Mutations in a minibinder against regulatory protein RecX

Target, regulatory protein RecX from Synergistota: MWKRRDRDLPAGEKTAGSADLERYLLNLLSRGILPAAKVREKLAARGASPEEADGLILRFEEGGFIDDRAYAVLFADSRPDWGPIRLRDELRRRGVSSSFIREALEDIDEEARAKALAEELASRGLEAEKIIGRLLRRGFSFSVCRKVTERACEGEG

Starting binder: GKAYYKLRYAIPNLGAAVPIMRDLGDPEAYEEYKQRRISEGEDLIAEMEAIRDKLSEEEKQLLEDLKKEVEKVKKQ

In silico complex, binder last:
Amino acid sequence: MWKRRDRDLPAGEKTAGSADLERYLLNLLSRGILPAAKVREKLAARGASPEEADGLILRFEEGGFIDDRAYAVLFADSRPDWGPIRLRDELRRRGVSSSFIREALEDIDEEARAKALAEELASRGLEAEKIIGRLLRRGFSFSVCRKVTERACEGEG
Amino acid sequence: GKAYYKLRYAIPNLGAAVPIMRDLGDPEAYEEYKQRRISEGEDLIAEMEAIRDKLSEEEKQLLEDLKKEVEKVKKQ
């Protein structure tokens, strides 16, 4: 019973709601990389069923538009003043798998990141106790915080 | 590191995404989307050229692939 007109419509005709969701995703992802879990949330808010979202995410993953491994690396790189504890917790909260998180964090030099921040804070005149507190909130381990802060305050000294 | 992922992510967002937007049937939205993606691709090319000496051979190849993809999209 399907009409020939639907099969023969020229390119550019509005298609079903699936086409609207594809347009939405292309525009959303043009603003920056997102993890699959966030894309799923956005699709659900836009009215996609779980099955529609799963299908779109699979296709966009196969096309390279969604890539949680790349997301984890770029996320960590864009936050050079965060330590591994905070990076891991935030990436987990964003739905990135533990294996991709582990891979992304393997190449991070925690001590170098902490040292850079401690030196900046010391140059601004912060006392050692306040520097350590700032580093702890940024997700650096306590032993690293103490080590780099002692060195930064000796250099200011 | 991050250069590899920036280049690898940019190519499908340009080469595959622009034709998909074209086929969705809104000529004005398509043209705006195409021009934005071309501009972003050109900006990334300029960024990577500025640090070409520090790119791996694989990253250099991806950069050349991106240049080809930008030119291909401009002709759409």

All structures and binding outcomes here are computed predictions, and none has been measured.

Design 1. I20E puts a carboxylate in the binder's first helix, where Ile20 rests against target Leu26 and Phe65. The design ranks lower than the start, which is retained. No binding mode is predicted with confidence, but a charge probably suits this hydrophobic patch poorly.

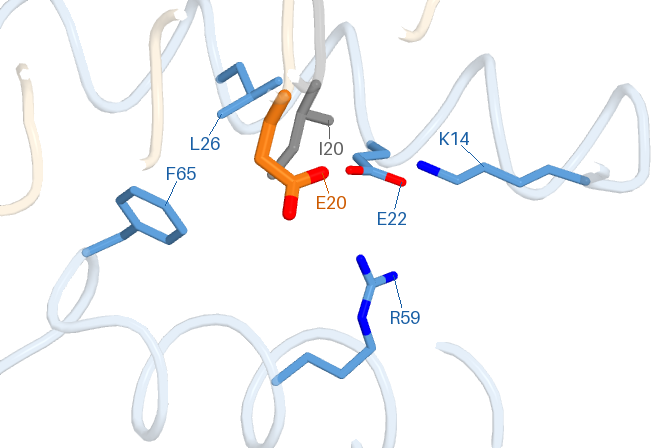
I20E near target Leu26 and Phe65, with the old side chain gray, the new one orange and target residues blue. Here and below, any dashes link polar atoms that lie close in one sampled model; a bond that most other predictions lack is treated as absent in the text.

Design 2. A16K lengthens a first-helix residue that only grazes target Phe65. Predicted affinity rises, and the mutation is kept. Lys16 lies against target Gly63 and Phe65, and binder Pro12 also reaches Phe65. With no salt bridge formed, the benefit may come from lysine's methylene groups covering surface beyond alanine's reach.

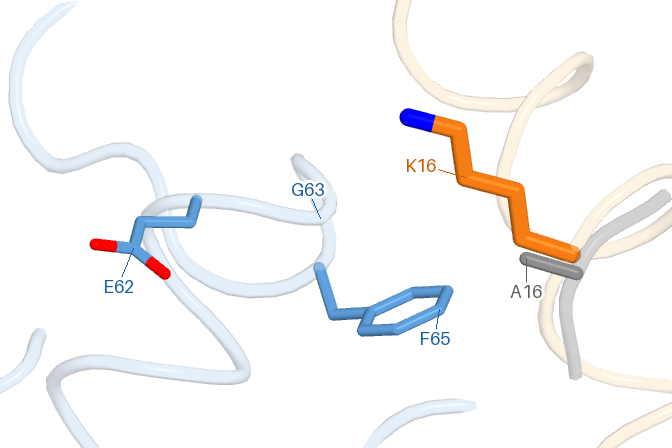
A16K beside target Glu62, Gly63 and Phe65.

Design 3. M21F and Y33T change both helices. Binder Met21 contacts target Arg23 and Leu26, while Tyr33 covers target Leu26, Asn27 and Ser30. The pair ranks lower and is dropped. The binder can no longer be placed reliably, so the cause is unclear: rigid phenylalanine may fit badly, threonine may be too short, or both.

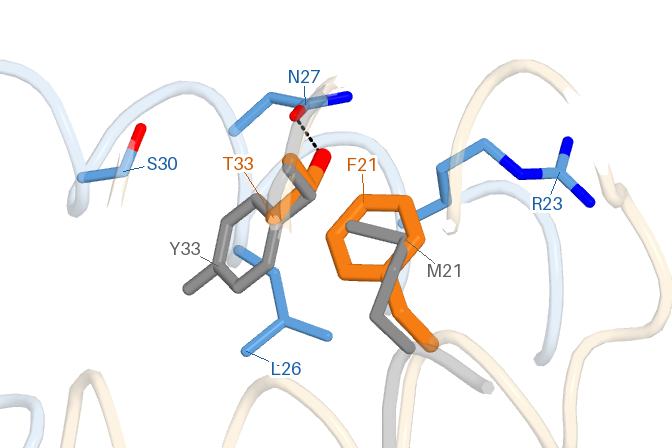
M21F and Y33T with target Arg23, Leu26, Asn27 and Ser30.

Design 4. R36L replaces a second-helix arginine that hydrogen-bonds to target Asn27 and Ser30. Predicted affinity falls, so Arg36 stays. Leu36 makes no lasting contact, and binder Tyr33 loses touch with target Asn27. This polar site seems to favor a long hydrogen-bond donor over a shorter hydrocarbon.

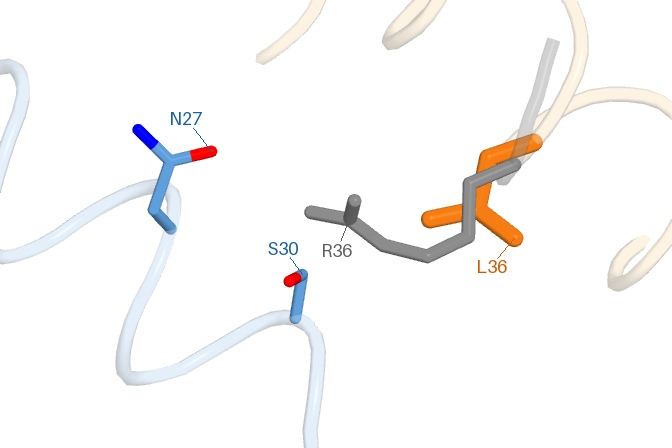
R36L with target Asn27 and Ser30.

Design 5. P12T exchanges a first-helix proline that sits against target Gly64 and Phe65. The design ranks far higher and becomes the best design so far. Thr12 only brushes Gly64, but the binder shifts. Its Lys2 trades close packing with target Asp77 for Val73, and its Tyr5 leaves target Ala70 and Leu74 to hydrogen-bond with Glu103. Proline lacks the backbone NH that a helix uses, so the gain plausibly reflects a more regular, better-seated helix.

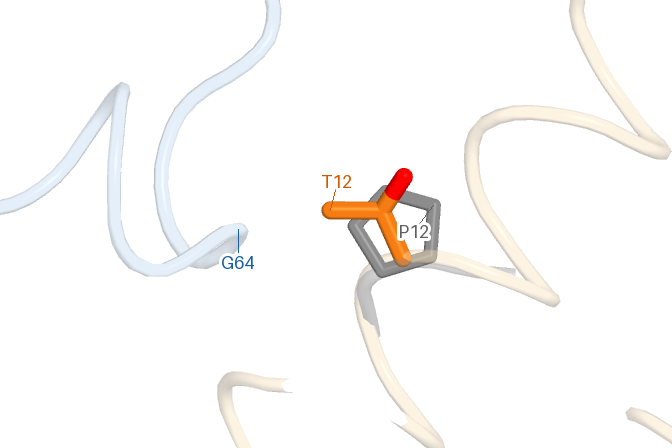
P12T near target Gly64, with the old binder superimposed on the new pose.

Design 6. E40K reverses the charge of a second-helix residue with no stable target contact. The ranking is essentially unchanged, and the mutation is not adopted. Lys40 skims target Ser30 and Arg31, and a shift returns binder Tyr5 to target Ala70 and Leu74. Position 40 is probably too peripheral for its charge to matter much.

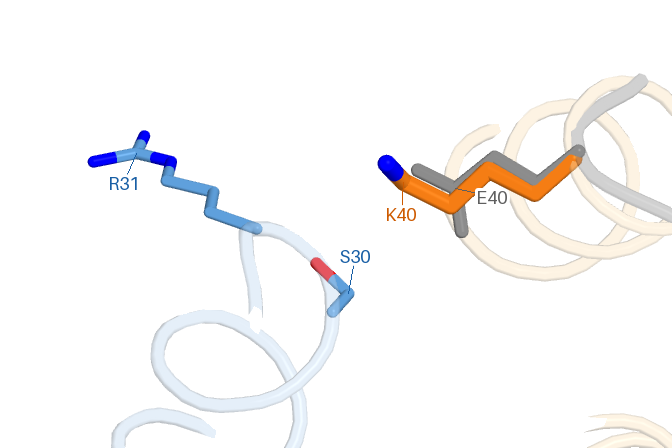
E40K near target Ser30 and Arg31, with the old binder overlaid on the new pose.

Design 7. N13Q adds a methylene to a first-helix side chain that hydrogen-bonds to the backbone of target Gly64. Predicted affinity holds about level, and Asn13 remains. Gln13 makes the same bond, suggesting that either amide can serve.

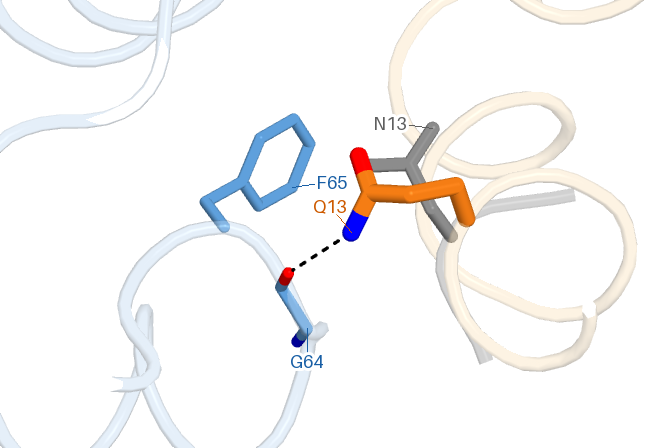
N13Q beside target Gly64 and Phe65.

Design 8. I20E is now made in the best design so far, where Ile20 touches target Trp2, Gly63 and Phe65. It ranks far lower and is discarded. Glu20 contacts target Leu26 instead, binder Tyr9 loses target Asp67 and Ala70, and binder Asn13 loses its bond to target Gly64. The cost of holding a charge against nonpolar surface probably unsettles the helix's other contacts.

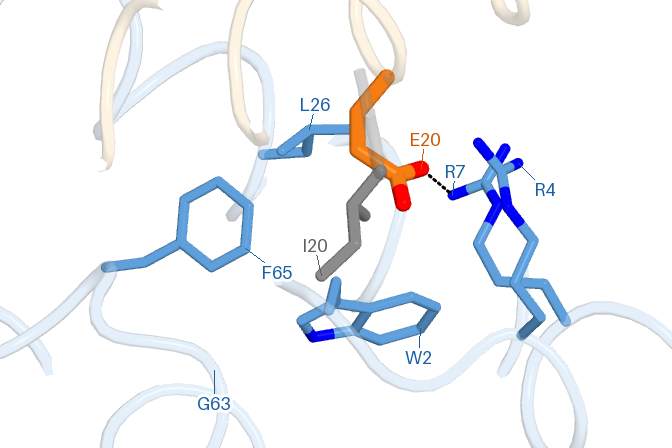
I20E among target Trp2, Leu26, Gly63 and Phe65.

Design 9. Y9F removes the hydroxyl from a first-helix tyrosine nestled among target Ile33, Asp67, Ala70 and Leu74. Predicted affinity falls, and Tyr9 is retained. Phe9 keeps the nonpolar partners but not Asp67, which suggests that the hydroxyl suits the polar rim of this site.

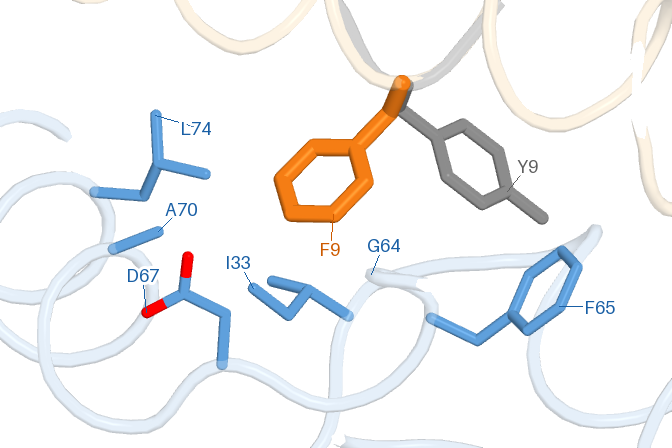
Y9F among target Ile33, Asp67, Ala70 and Leu74, with the old binder overlaid on the new pose.

Design 10. Y9F, at that same site, is combined with A46K, at a second-helix alanine without a steady target partner. The combination ranks lower than the best design so far and is set aside. Phe9 holds only target Ile33 and Ala70, and Lys46 finds no lasting partner. The binder shifts, and its Arg8 gains a salt bridge to target Asp67. Given design 9, the missing hydroxyl could suffice to explain the decline.

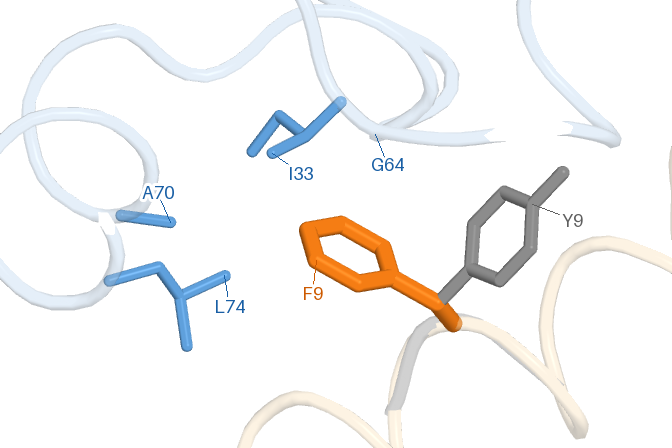
Y9F with target Ile33, Ala70 and Leu74, with the old binder superimposed on the new pose.

Design 11. I20V shortens the residue touching target Trp2, Gly63 and Phe65, while R36H replaces the arginine that bonds to the target's Ser30 backbone and lies along Arg31. Predicted affinity falls sharply, and neither mutation is kept. Val20 contacts target Leu26 and Phe65, His36 scarcely reaches Ser30, and binder Asn13 loses its hydrogen bond. Shorter reach at either position could be responsible.

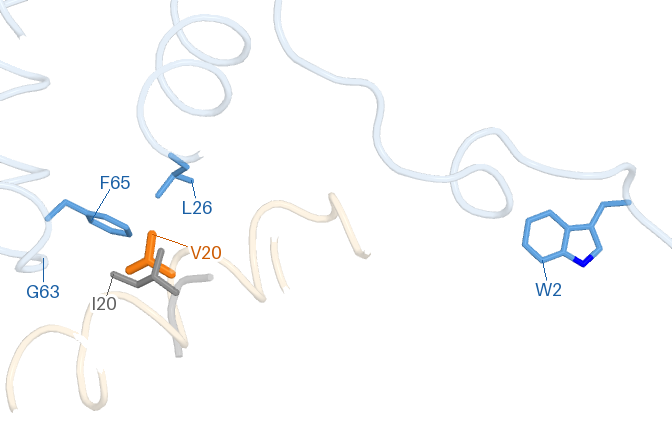
I20V with target Trp2, Leu26, Gly63 and Phe65.

Design 12. I20A and R36F alter the same hydrophobic contact and hydrogen-bond donor. This design ranks far lower and is rejected. Ala20 and Phe36 make only glancing contact with target Phe65 and Ser30, respectively, and the shifted binder loses the bond from its Tyr5 to target Glu103. Alanine is probably too small and phenylalanine cannot donate the hydrogen bond, though their effects are not separable.

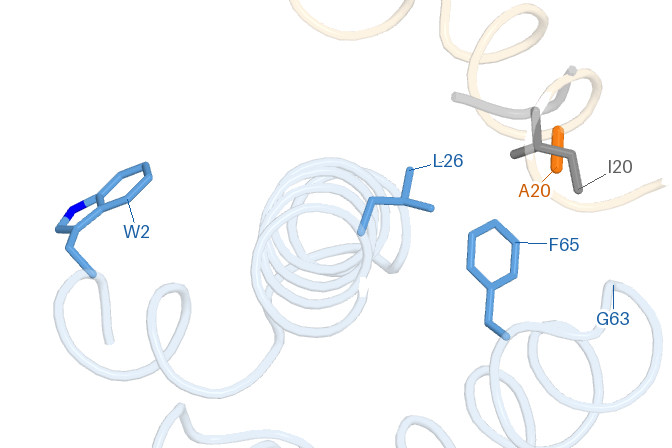
I20A with target Trp2, Leu26, Gly63 and Phe65.

Design 13. K2I removes a charge near the binder's N-terminus. Lys2 touches target Val73 and forms a salt bridge with Asp77, but also lies near the target's like-charged Arg113. A large fall in predicted affinity follows, so Lys2 stays. Ile2 keeps only the Val73 contact, and binder Lys6 loses target Leu74. The salt bridge appears to outweigh any repulsion from Arg113.

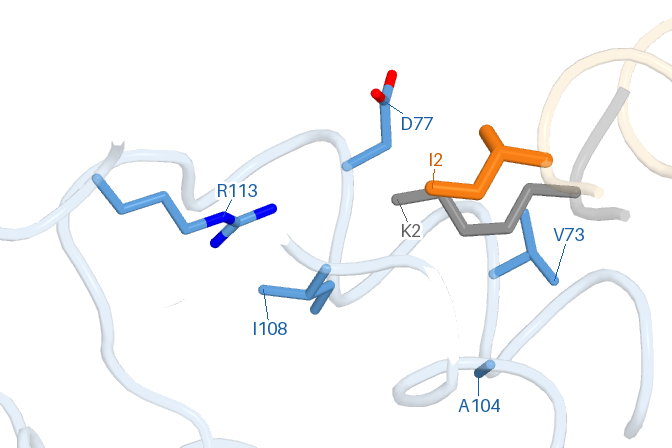
K2I near target Val73, Asp77 and Arg113.

Design 14. Y5D and I20M change opposite ends of the first helix. Binder Tyr5 contacts target Arg69 and Val73 and bonds to Glu103, while binder Ile20 meets target Trp2, Gly63 and Phe65. The pair ranks higher, and both are carried forward. Asp5 retains Arg69 and Val73, Met20 lies against target Arg59, Phe60 and Phe65, and binder Arg8 forms a salt bridge with target Asp67. Flexible methionine may fit the aromatic patch better, and aspartate may complement Arg69, but neither mutation can be credited alone.

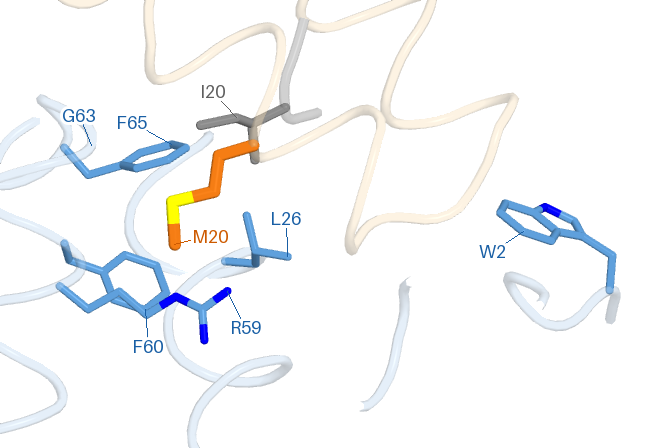
I20M among target Trp2, Arg59, Phe60 and Phe65.

Design 15. D5V replaces the aspartate beside target Arg69 and Val73, and E40K changes a glutamate with no persistent target contact. Predicted affinity rises, making this the best design so far. Val5 adds target Ala70, and binder Tyr4 reaches Arg69. Binder Arg8 loses both its salt bridge and its proximity to like-charged Arg69. Lys40 has no steady partner and changed little in design 6, so valine's nonpolar fit is the likelier cause, although it is not tested alone.

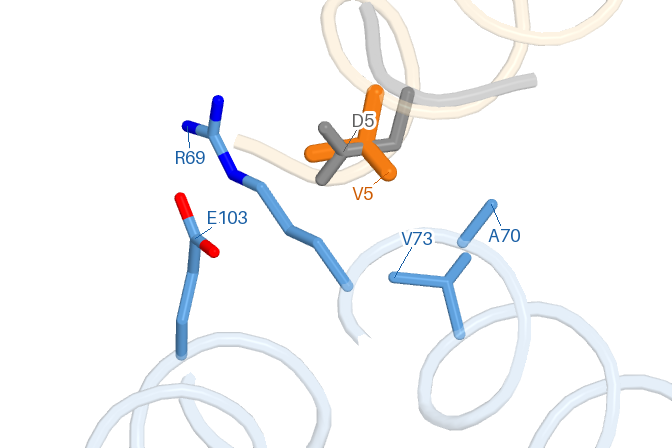
D5V with target Arg69, Ala70, Val73 and Glu103.

Design 16. K16R substitutes arginine for the lysine resting on target Gly63. The design ranks about the same, and Lys16 is retained. Arg16 keeps that contact and adds a hydrogen bond to the backbone of target Glu62, which may merely replace a bond to water.

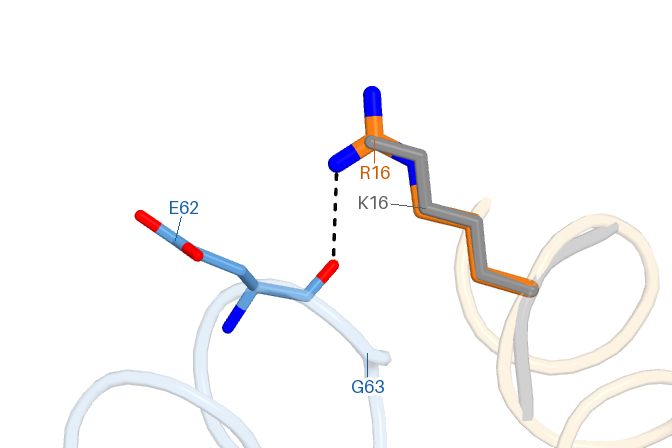
K16R beside target Glu62 and Gly63.

Design 15 is the best overall. It carries Y5V, P12T, A16K, I20M and E40K relative to the start, ranks far higher, and has a confidently predicted interface.

Final binder: GKAYVKLRYAITNLGKAVPMMRDLGDPEAYEEYKQRRISKGEDLIAEMEAIRDKLSEEEKQLLEDLKKEVEKVKKQ

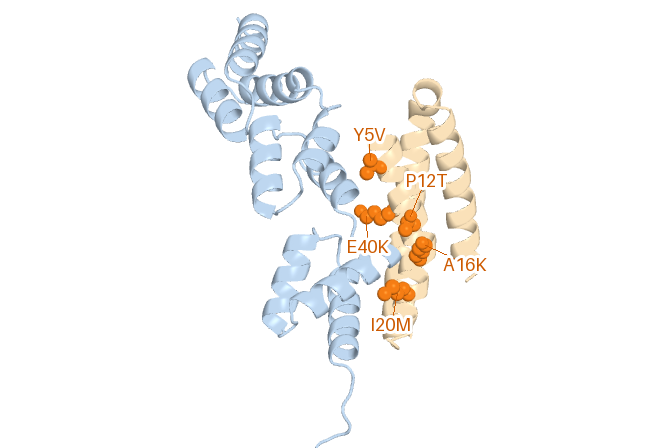
The final complex, with the target pale blue, the binder pale orange and side chains that differ from the start as orange spheres.

Against RecX, the predictions favor a first helix with threonine rather than proline at position 12, laying nonpolar side chains across two target patches. Around target Leu26, Phe60 and Phe65, they favor sizeable hydrophobic residues at binder positions 20 and 21, both methionine in the best design. Around target Ile33, Ala70, Val73 and Leu74, they favor tyrosine at position 9 and, less certainly, valine at 5.

The favored polar residues on the binder are Lys2, which joins Lys6 in pairing with target Asp77; an amide at 13 for the target's Gly64 backbone; lysine or arginine at 16 over target Gly63; and Arg36 for target Ser30. Predicted affinity suffers from glutamate at 20, loss of the hydroxyl at 9, and hydrophobic replacement of Lys2 or Arg36. Shrinking position 20 while replacing Arg36 is also disfavored, as is M21F together with Y33T.